# Substitutions in an antibody against the GTPase Der

Target, the KH-like domain of Der from Francisella tularensis subsp. holarctica: KKITTADATRLMQLAVEAHSPPMVGKFRIKLKYAHVGGHNPPVIVIHGNQVSRLPNSYKRYLENFFREALDFRGTPIVFEFKQSE

Starting antibody Fv: VH: QVQLVQSGAEVKKPGASVKVSCKASGYNVLGYNMHWVRQAPGQGLEWMGRITLLLDEAKYAPRLQDRVTMTRDTSTSTVYMELSSLRSEDTAVYYCARQLHYSLDYWGQGTTVTVSS VL: DVVMTQSPLSLPVTLGQPASISCKSSQSLLFSDGKTYLNWFQQRPGQSPRRLIYWASNRASGVPDRFSGSGSGTDFTLKISRVEAEDVGVYYCMQSIQTPLTFGQGTRLEIK

This is the structural model for those sequences.
Amino acid sequence: KKITTADATRLMQLAVEAHSPPMVGKFRIKLKYAHVGGHNPPVIVIHGNQVSRLPNSYKRYLENFFREALDFRGTPIVFEFKQSE
Amino acid sequence: QVQLVQSGAEVKKPGASVKVSCKASGYNVLGYNMHWVRQAPGQGLEWMGRITLLLDEAKYAPRLQDRVTMTRDTSTSTVYMELSSLRSEDTAVYYCARQLHYSLDYWGQGTTVTVSS
Amino acid sequence: DVVMTQSPLSLPVTLGQPASISCKSSQSLLFSDGKTYLNWFQQRPGQSPRRLIYWASNRASGVPDRFSGSGSGTDFTLKISRVEAEDVGVYYCMQSIQTPLTFGQGTRLEIK
Repeated sequence: KKITTADATRLMQLAVEAHSPPMVGKFRIKLKYAHVGGHNPPVIVIHGNQVSRLPNSYKRYLENFFREALDFRGTPIVFEFKQSE
Repeated sequence: QVQLVQSGAEVKKPGASVKVSCKASGYNVLGYNMHWVRQAPGQGLEWMGRITLLLDEAKYAPRLQDRVTMTRDTSTSTVYMELSSLRSEDTAVYYCARQLHYSLDYWGQGTTVTVSS
Repeated sequence: DVVMTQSPLSLPVTLGQPASISCKSSQSLLFSDGKTYLNWFQQRPGQSPRRLIYWASNRASGVPDRFSGSGSGTDFTLKISRVEAEDVGVYYCMQSIQTPLTFGQGTRLEIK
């Protein structure tokens, strides 16, 4: 199964729409876009502001949302979070 | 609110096909998968298959895979299930159901399909 | 295919009393992610099924706390602590660890 950068960004946006990242201090964490960064295993790269502040629970939520929507249960997927600016 | 609204009841003859629709509202359909489950009169529940809305990929119950097709139209937020070569044993209520947590969290109202000679 | 077996198939209960429904699977429903893919549904007369429990013990939103799920591996139980008139219907367990998804035969709960 192959996904596009557009699909990855769309899934990220849908996950945020369903459950937004929490605020940390006075700053809102913002996820901007996602893309596929590699294969074997699949790598999903998520770009945004303040992403280093994402709670691990929210990272797991994103991972589970992607795995379920893509039917990848049990498939190793690597998620990377990168600061954009 | 999440709603799944299905097309109306159908009466068919053996050998015909039926196509049931399921229109989703209250959420973005692309983020979720849709299942079809049927229930013959007085009987339990039988899983027919599921379609991934994002990838447009279907997986079918082995007993039905030669006769069932699942499709989707994301522009209308609608999923379809078509069952061909109908038999009297296919008389049932057909449900669509949304997947969440690999469970079925919302169900349509059901569509009665009656196959009679 | 994973075979799901419910008992009893018919369960007459006195209002206000507890009820318990057993579901057994032919193989473990524990997946490597630590989750147990066992679900419970309620189907009231004339209605669509309604989700009660997912992941063996997680109560779905809007489900009264008198419903609880328990069990592990291959043996599972749905309990109703105090049966109310609105609980009449058929209860199904379902495994979602693998396709095809499979349901138990159903347990018909009636008020005696």

Numbering is sequential along each chain. Antibody residues are marked heavy or light, and all others belong to the target.

The site includes helical target residues R10, L11, L14 and R67 to L70, plus loop residues D71, R73 and G74. Initially, the heavy chain covers the helices and D71, while the light chain gathers around R73. All structures and outcomes here are computed rather than measured, so real binding may differ.

## 1. Light Y37E

Q: By your best estimate, does light Y37E strengthen, weaken or preserve binding?

A: It is predicted to preserve it, so the start remains the running best. This CDR-L1 position keeps touching target R73 and gains a salt bridge to it, as does light D33. Hydrogen bonds lost at the R67 and R73 backbones may offset that gain.

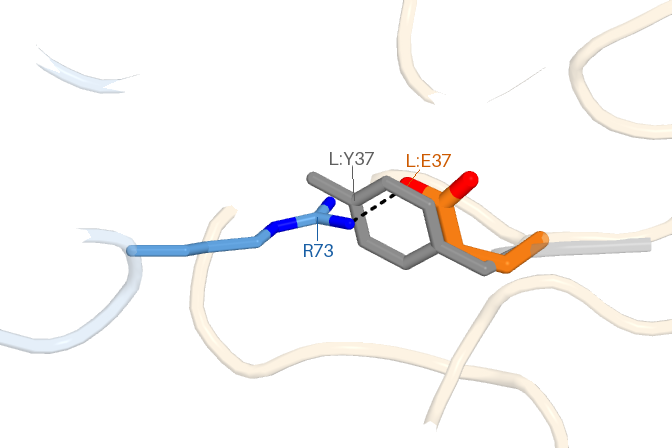
Light Y37E beside target R73, with the old side chain gray, the new one orange and the target blue. The close-ups each come from a single predicted structure, whose polar contacts are dashed; the text follows the consensus of the predictions, so the two can differ.

## 2. Heavy Y102D

Q: Would heavy Y102D cost the antibody its grip?

A: No, its predicted grip tightens, giving a new running best. In CDR-H3, tyrosine hydrogen-bonds to the backbone of target R67, whereas aspartate forms a salt bridge with that arginine, perhaps outweighing repulsion from E68. Heavy Y32 also gains contact with F65, and light K35 with N64.

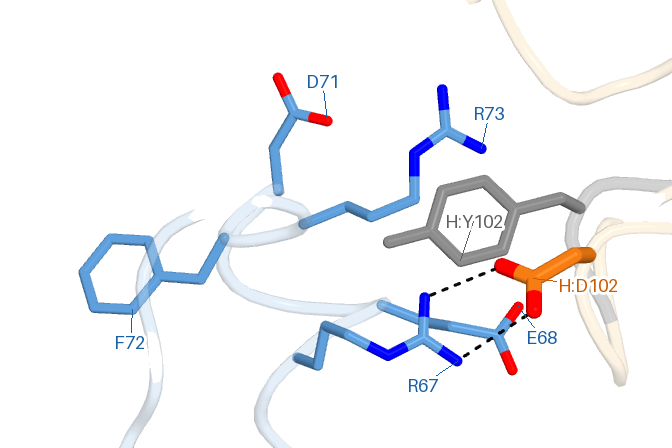
Heavy Y102D with target R67, E68 and R73.

## 3. Heavy L30Y and N33H

Q: What's the likely effect of heavy L30Y with heavy N33H?

A: A large predicted loss in binding, so neither is kept. In CDR-H1, tyrosine rests against target R10, which leucine only grazes. Histidine keeps asparagine's bond to the E68 backbone and adds contact with A69. Heavy Y32 leaves F65, suggesting that one or both bulkier residues disturb the loop.

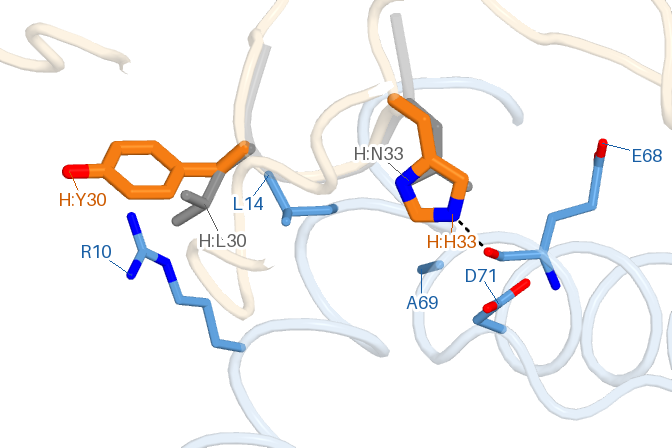
Heavy L30Y and N33H with target R10, L14, E68 and A69.

## 4. Heavy T52L and light T99D

Q: Do heavy T52L and light T99D together strengthen, weaken or preserve binding?

A: They strengthen it, by this prediction, and both join the running best. Leucine in CDR-H2 lies against target D71, which threonine hardly reaches. Aspartate gives a previously idle CDR-L3 position a salt bridge to R73. This step cannot separate their contributions.

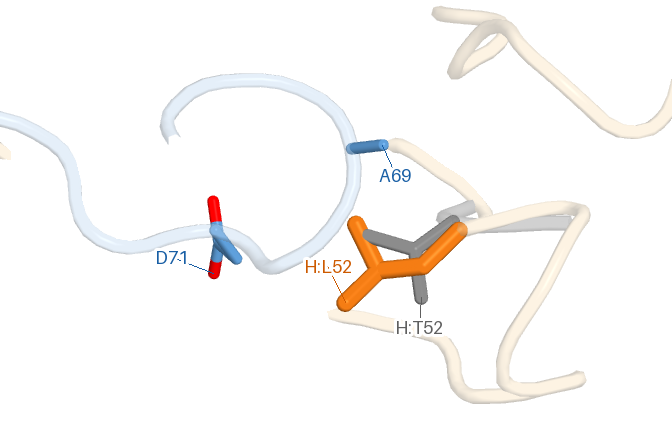
Heavy T52L with target A69 and D71.

## 5. Heavy E57D and light F31W

Q: Would a variant with heavy E57D and light F31W lose grip?

A: No, its modelled grip stays about the same, and the running best stands. The shorter acid gives up a faint contact with target K1. Tryptophan covers G74 as phenylalanine does, apparently gaining little from its larger ring system.

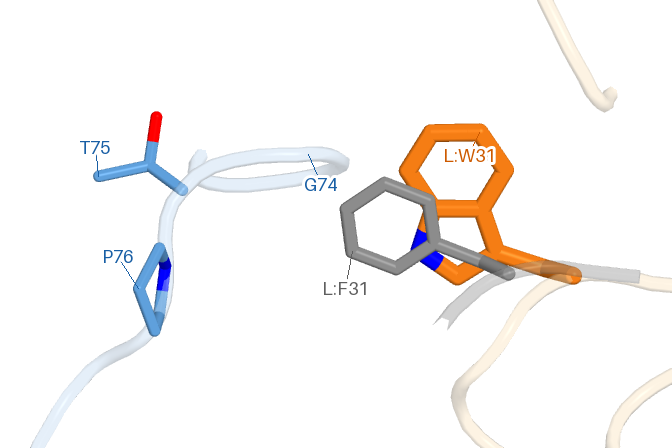
Light F31W with target G74, T75 and P76.

## 6. Heavy L55E

Q: What is heavy L55E likely to do?

A: Predicted binding falls sharply, so leucine stays. Both side chains reach from CDR-H2 to target L70. The penalty plausibly comes from putting a charge against a hydrophobic residue, which cannot replace the water that glutamate sheds.

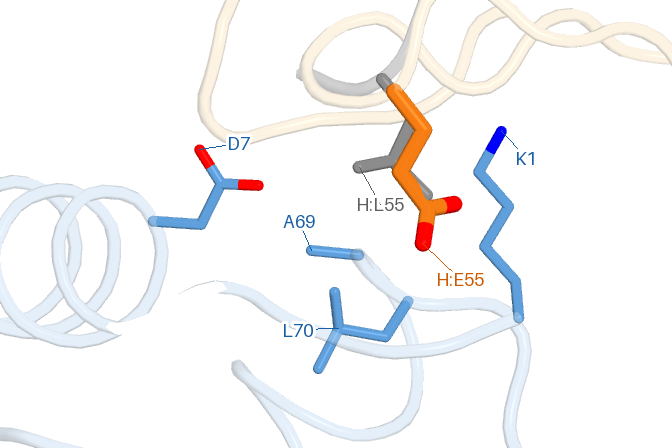
Heavy L55E with target K1, D7, A69 and L70.

## 7. Heavy G31F and R50Q

Q: Would you expect heavy G31F with heavy R50Q to strengthen, weaken or preserve binding?

A: The pair weakens it greatly, as computed, and is dropped. Phenylalanine meets target L14, A18 and F65, where glycine makes little contact, but heavy N28 and heavy L30 lose L14. Glutamine reduces the D71 salt bridge to a hydrogen bond. Either substitution could be responsible.

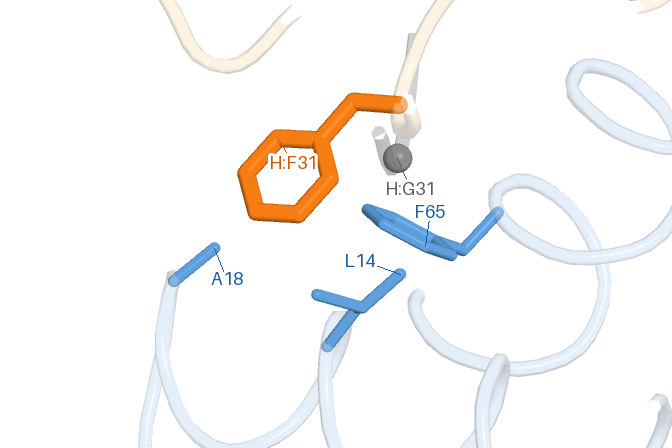
Heavy G31F with target L14, A18 and F65.

## 8. Heavy L52K and light D99G

Q: Would heavy L52K with light D99G loosen the grip?

A: Yes, the predicted grip loosens severely, and neither carries forward. Lysine touches target D71 as leucine does, but glycine cannot bridge to R73. Heavy L55 also loses L70, and heavy K59 loses its D71 salt bridge, so the cause may be shared.

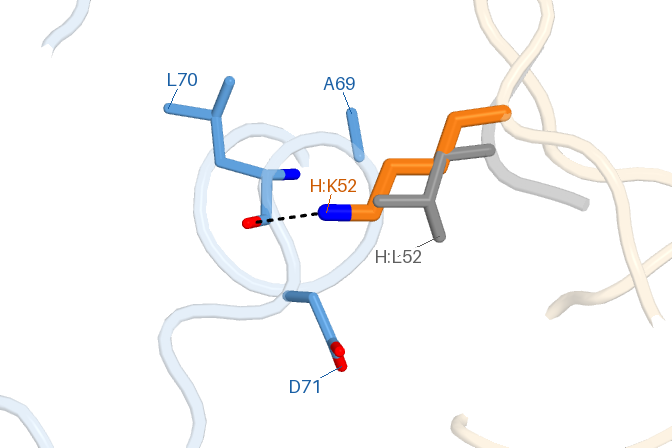
Heavy L52K with target A69, L70 and D71.

## 9. Heavy H101F

Q: What's the likely effect of heavy H101F?

A: No real change is predicted, and histidine stays. This CDR-H3 position hydrogen-bonds to target E68 through its backbone before and after, which may explain why either ring serves.

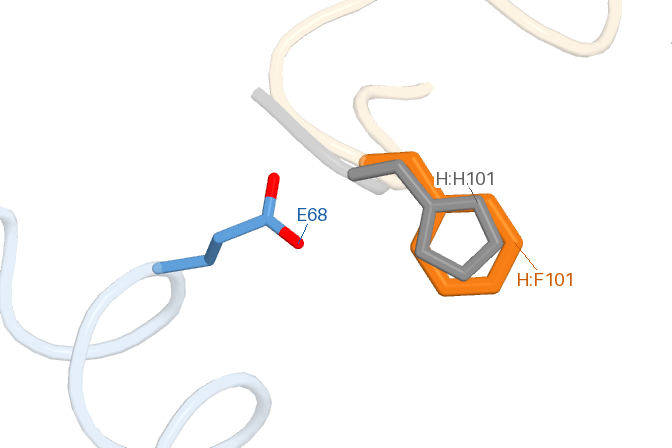
Heavy H101F with target E68.

## 10. Heavy N33D and light Y37W

Q: If heavy N33D and light Y37W were made together, would the antibody lose grip?

A: Yes, its computed grip is far looser, and both are discarded. The antibody sits differently: the heavy position trades the target E68 backbone for A18 and H19, while the light position moves from the edge of R73 to S20 and R28. Neither substitution can be singled out.

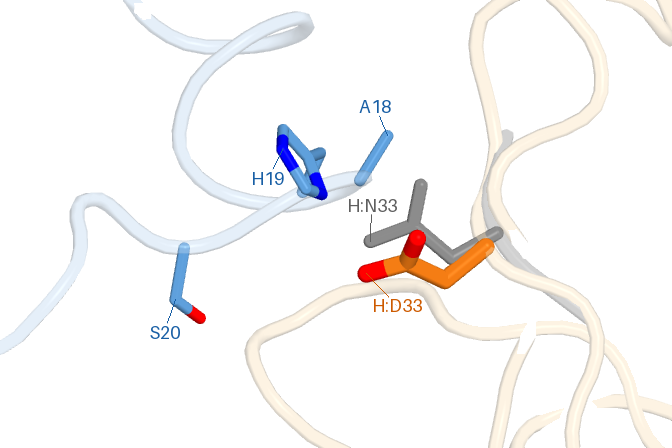
Heavy N33D with target A18, H19 and S20, the old binder overlaid on the new pose.

## 11. Light D99Q

Q: Does light D99Q strengthen, weaken or preserve binding, in your estimate?

A: It preserves predicted binding, leaving the running best unchanged. Glutamine gives up the salt bridge to target R73 and merely brushes D71, while heavy K59 loses its bridge to D71. Both bridges therefore seem dispensable.

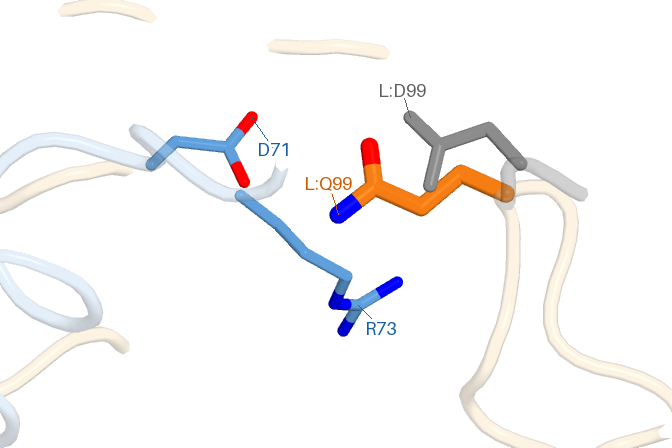
Light D99Q with target D71 and R73.

## 12. Heavy R50E and E57D

Q: What likely follows from heavy R50E with heavy E57D?

A: A steep loss in modelled binding, so neither is adopted. Glutamate pairs with target R73 but confronts D71, arginine's former partner, and heavy Q99 loses its E68 hydrogen bond. Heavy E57D slips off K1, as it does in the tolerated pair of step 5, so the charge reversal is the likelier cause.

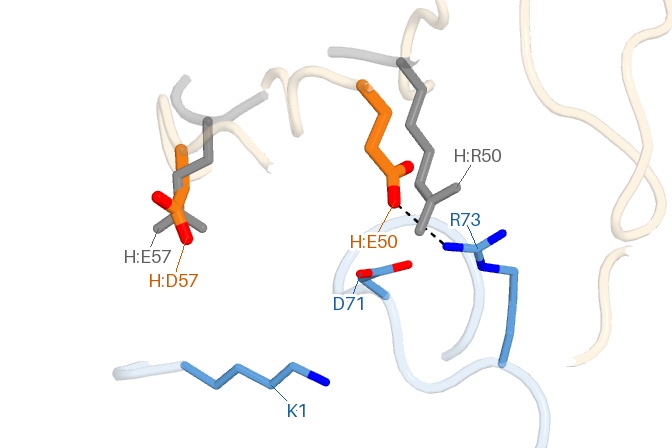
Heavy R50E and E57D with target K1, D71 and R73.

## 13. Light F31L

Q: Would the light F31L variant lose grip?

A: No, its grip is expected to tighten, and it becomes the running best. Leucine keeps this CDR-L1 position against target G74 and adds R73. A smaller, branched side chain may fit this loop better than phenylalanine or tryptophan.

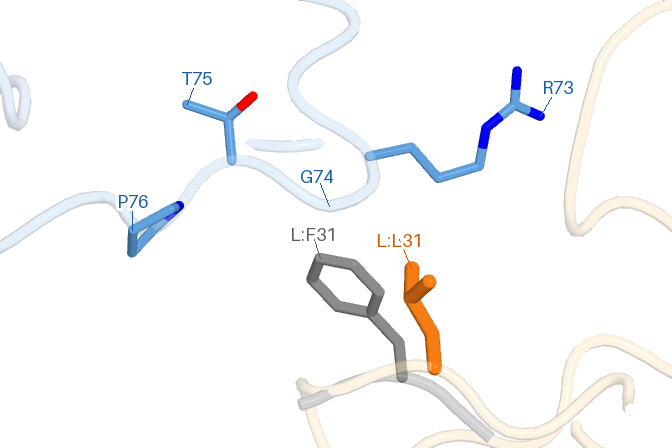
Light F31L with target R73, G74, T75 and P76.

## 14. Heavy L55I

Q: What is your estimate for heavy L55I: stronger, weaker or preserved binding?

A: Preserved, by this prediction, and leucine is retained. Isoleucine only skims target L70 and D7, while heavy L54 gains R10. Alongside step 6, this suggests that staying nonpolar matters more than exact shape.

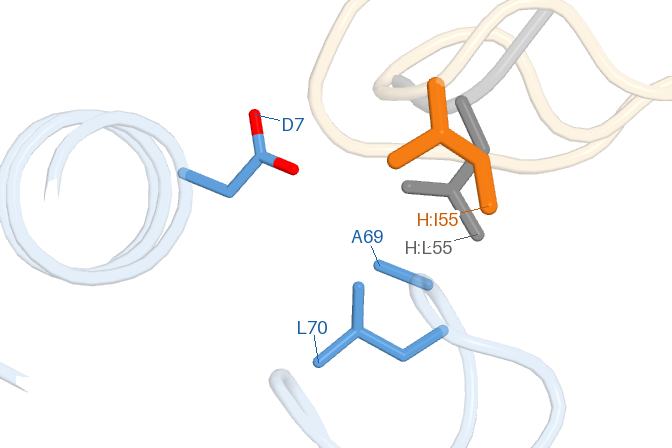
Heavy L55I with target D7, A69 and L70.

## 15. Heavy G31D

Q: What's the likely effect of heavy G31D?

A: A large drop in predicted binding, so glycine remains. Aspartate presses a charge against hydrophobic target F65, which glycine scarcely touches. Heavy Y32 loses F65 and, as in step 7, heavy N28 loses L14, suggesting that a side chain here crowds its neighbours.

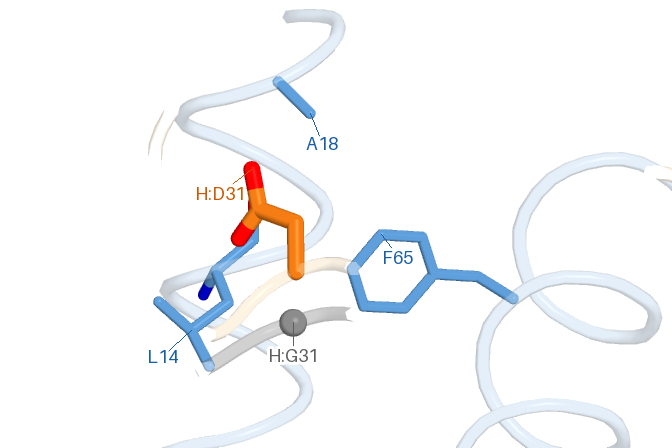
Heavy G31D with target L14, A18 and F65.

## What this target wants

The best design comes from step 13 and ranks far above the start, carrying heavy T52L, heavy Y102D, light F31L and light T99D.

Its sequence: VH: QVQLVQSGAEVKKPGASVKVSCKASGYNVLGYNMHWVRQAPGQGLEWMGRILLLLDEAKYAPRLQDRVTMTRDTSTSTVYMELSSLRSEDTAVYYCARQLHDSLDYWGQGTTVTVSS VL: DVVMTQSPLSLPVTLGQPASISCKSSQSLLLSDGKTYLNWFQQRPGQSPRRLIYWASNRASGVPDRFSGSGSGTDFTLKISRVEAEDVGVYYCMQSIQDPLTFGQGTRLEIK

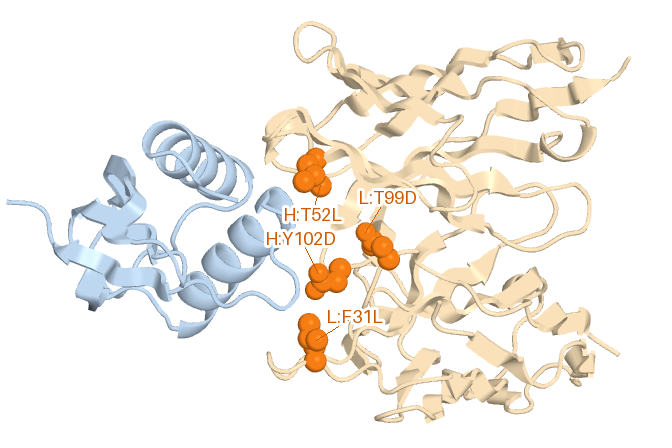
The final complex, with the target pale blue, the binder pale orange and side chains that differ from the start as orange spheres.

The predictions favor an acid at heavy 102 facing target R67, and arginine at heavy 50 facing D71. They favor leucine at light 31 against R73 and G74, and a nonpolar residue at heavy 55 near L70. Heavy L52 and light D99 help as a pair, although glutamine also serves at light 99.

Hydrogen bonds tie heavy N33, Q99, H101 and D102 to target E68, and the backbones of light S96 and I97 to target R73. Heavy N28, L30 and Y32 cover target L14 and F65, apparently helped by the small glycine at heavy 31.

The predictions argue against acids at heavy 31 or 55. Less certainly, because those substitutions come in pairs, they also disfavor bulk at heavy 31 and replacing heavy N33 or heavy R50.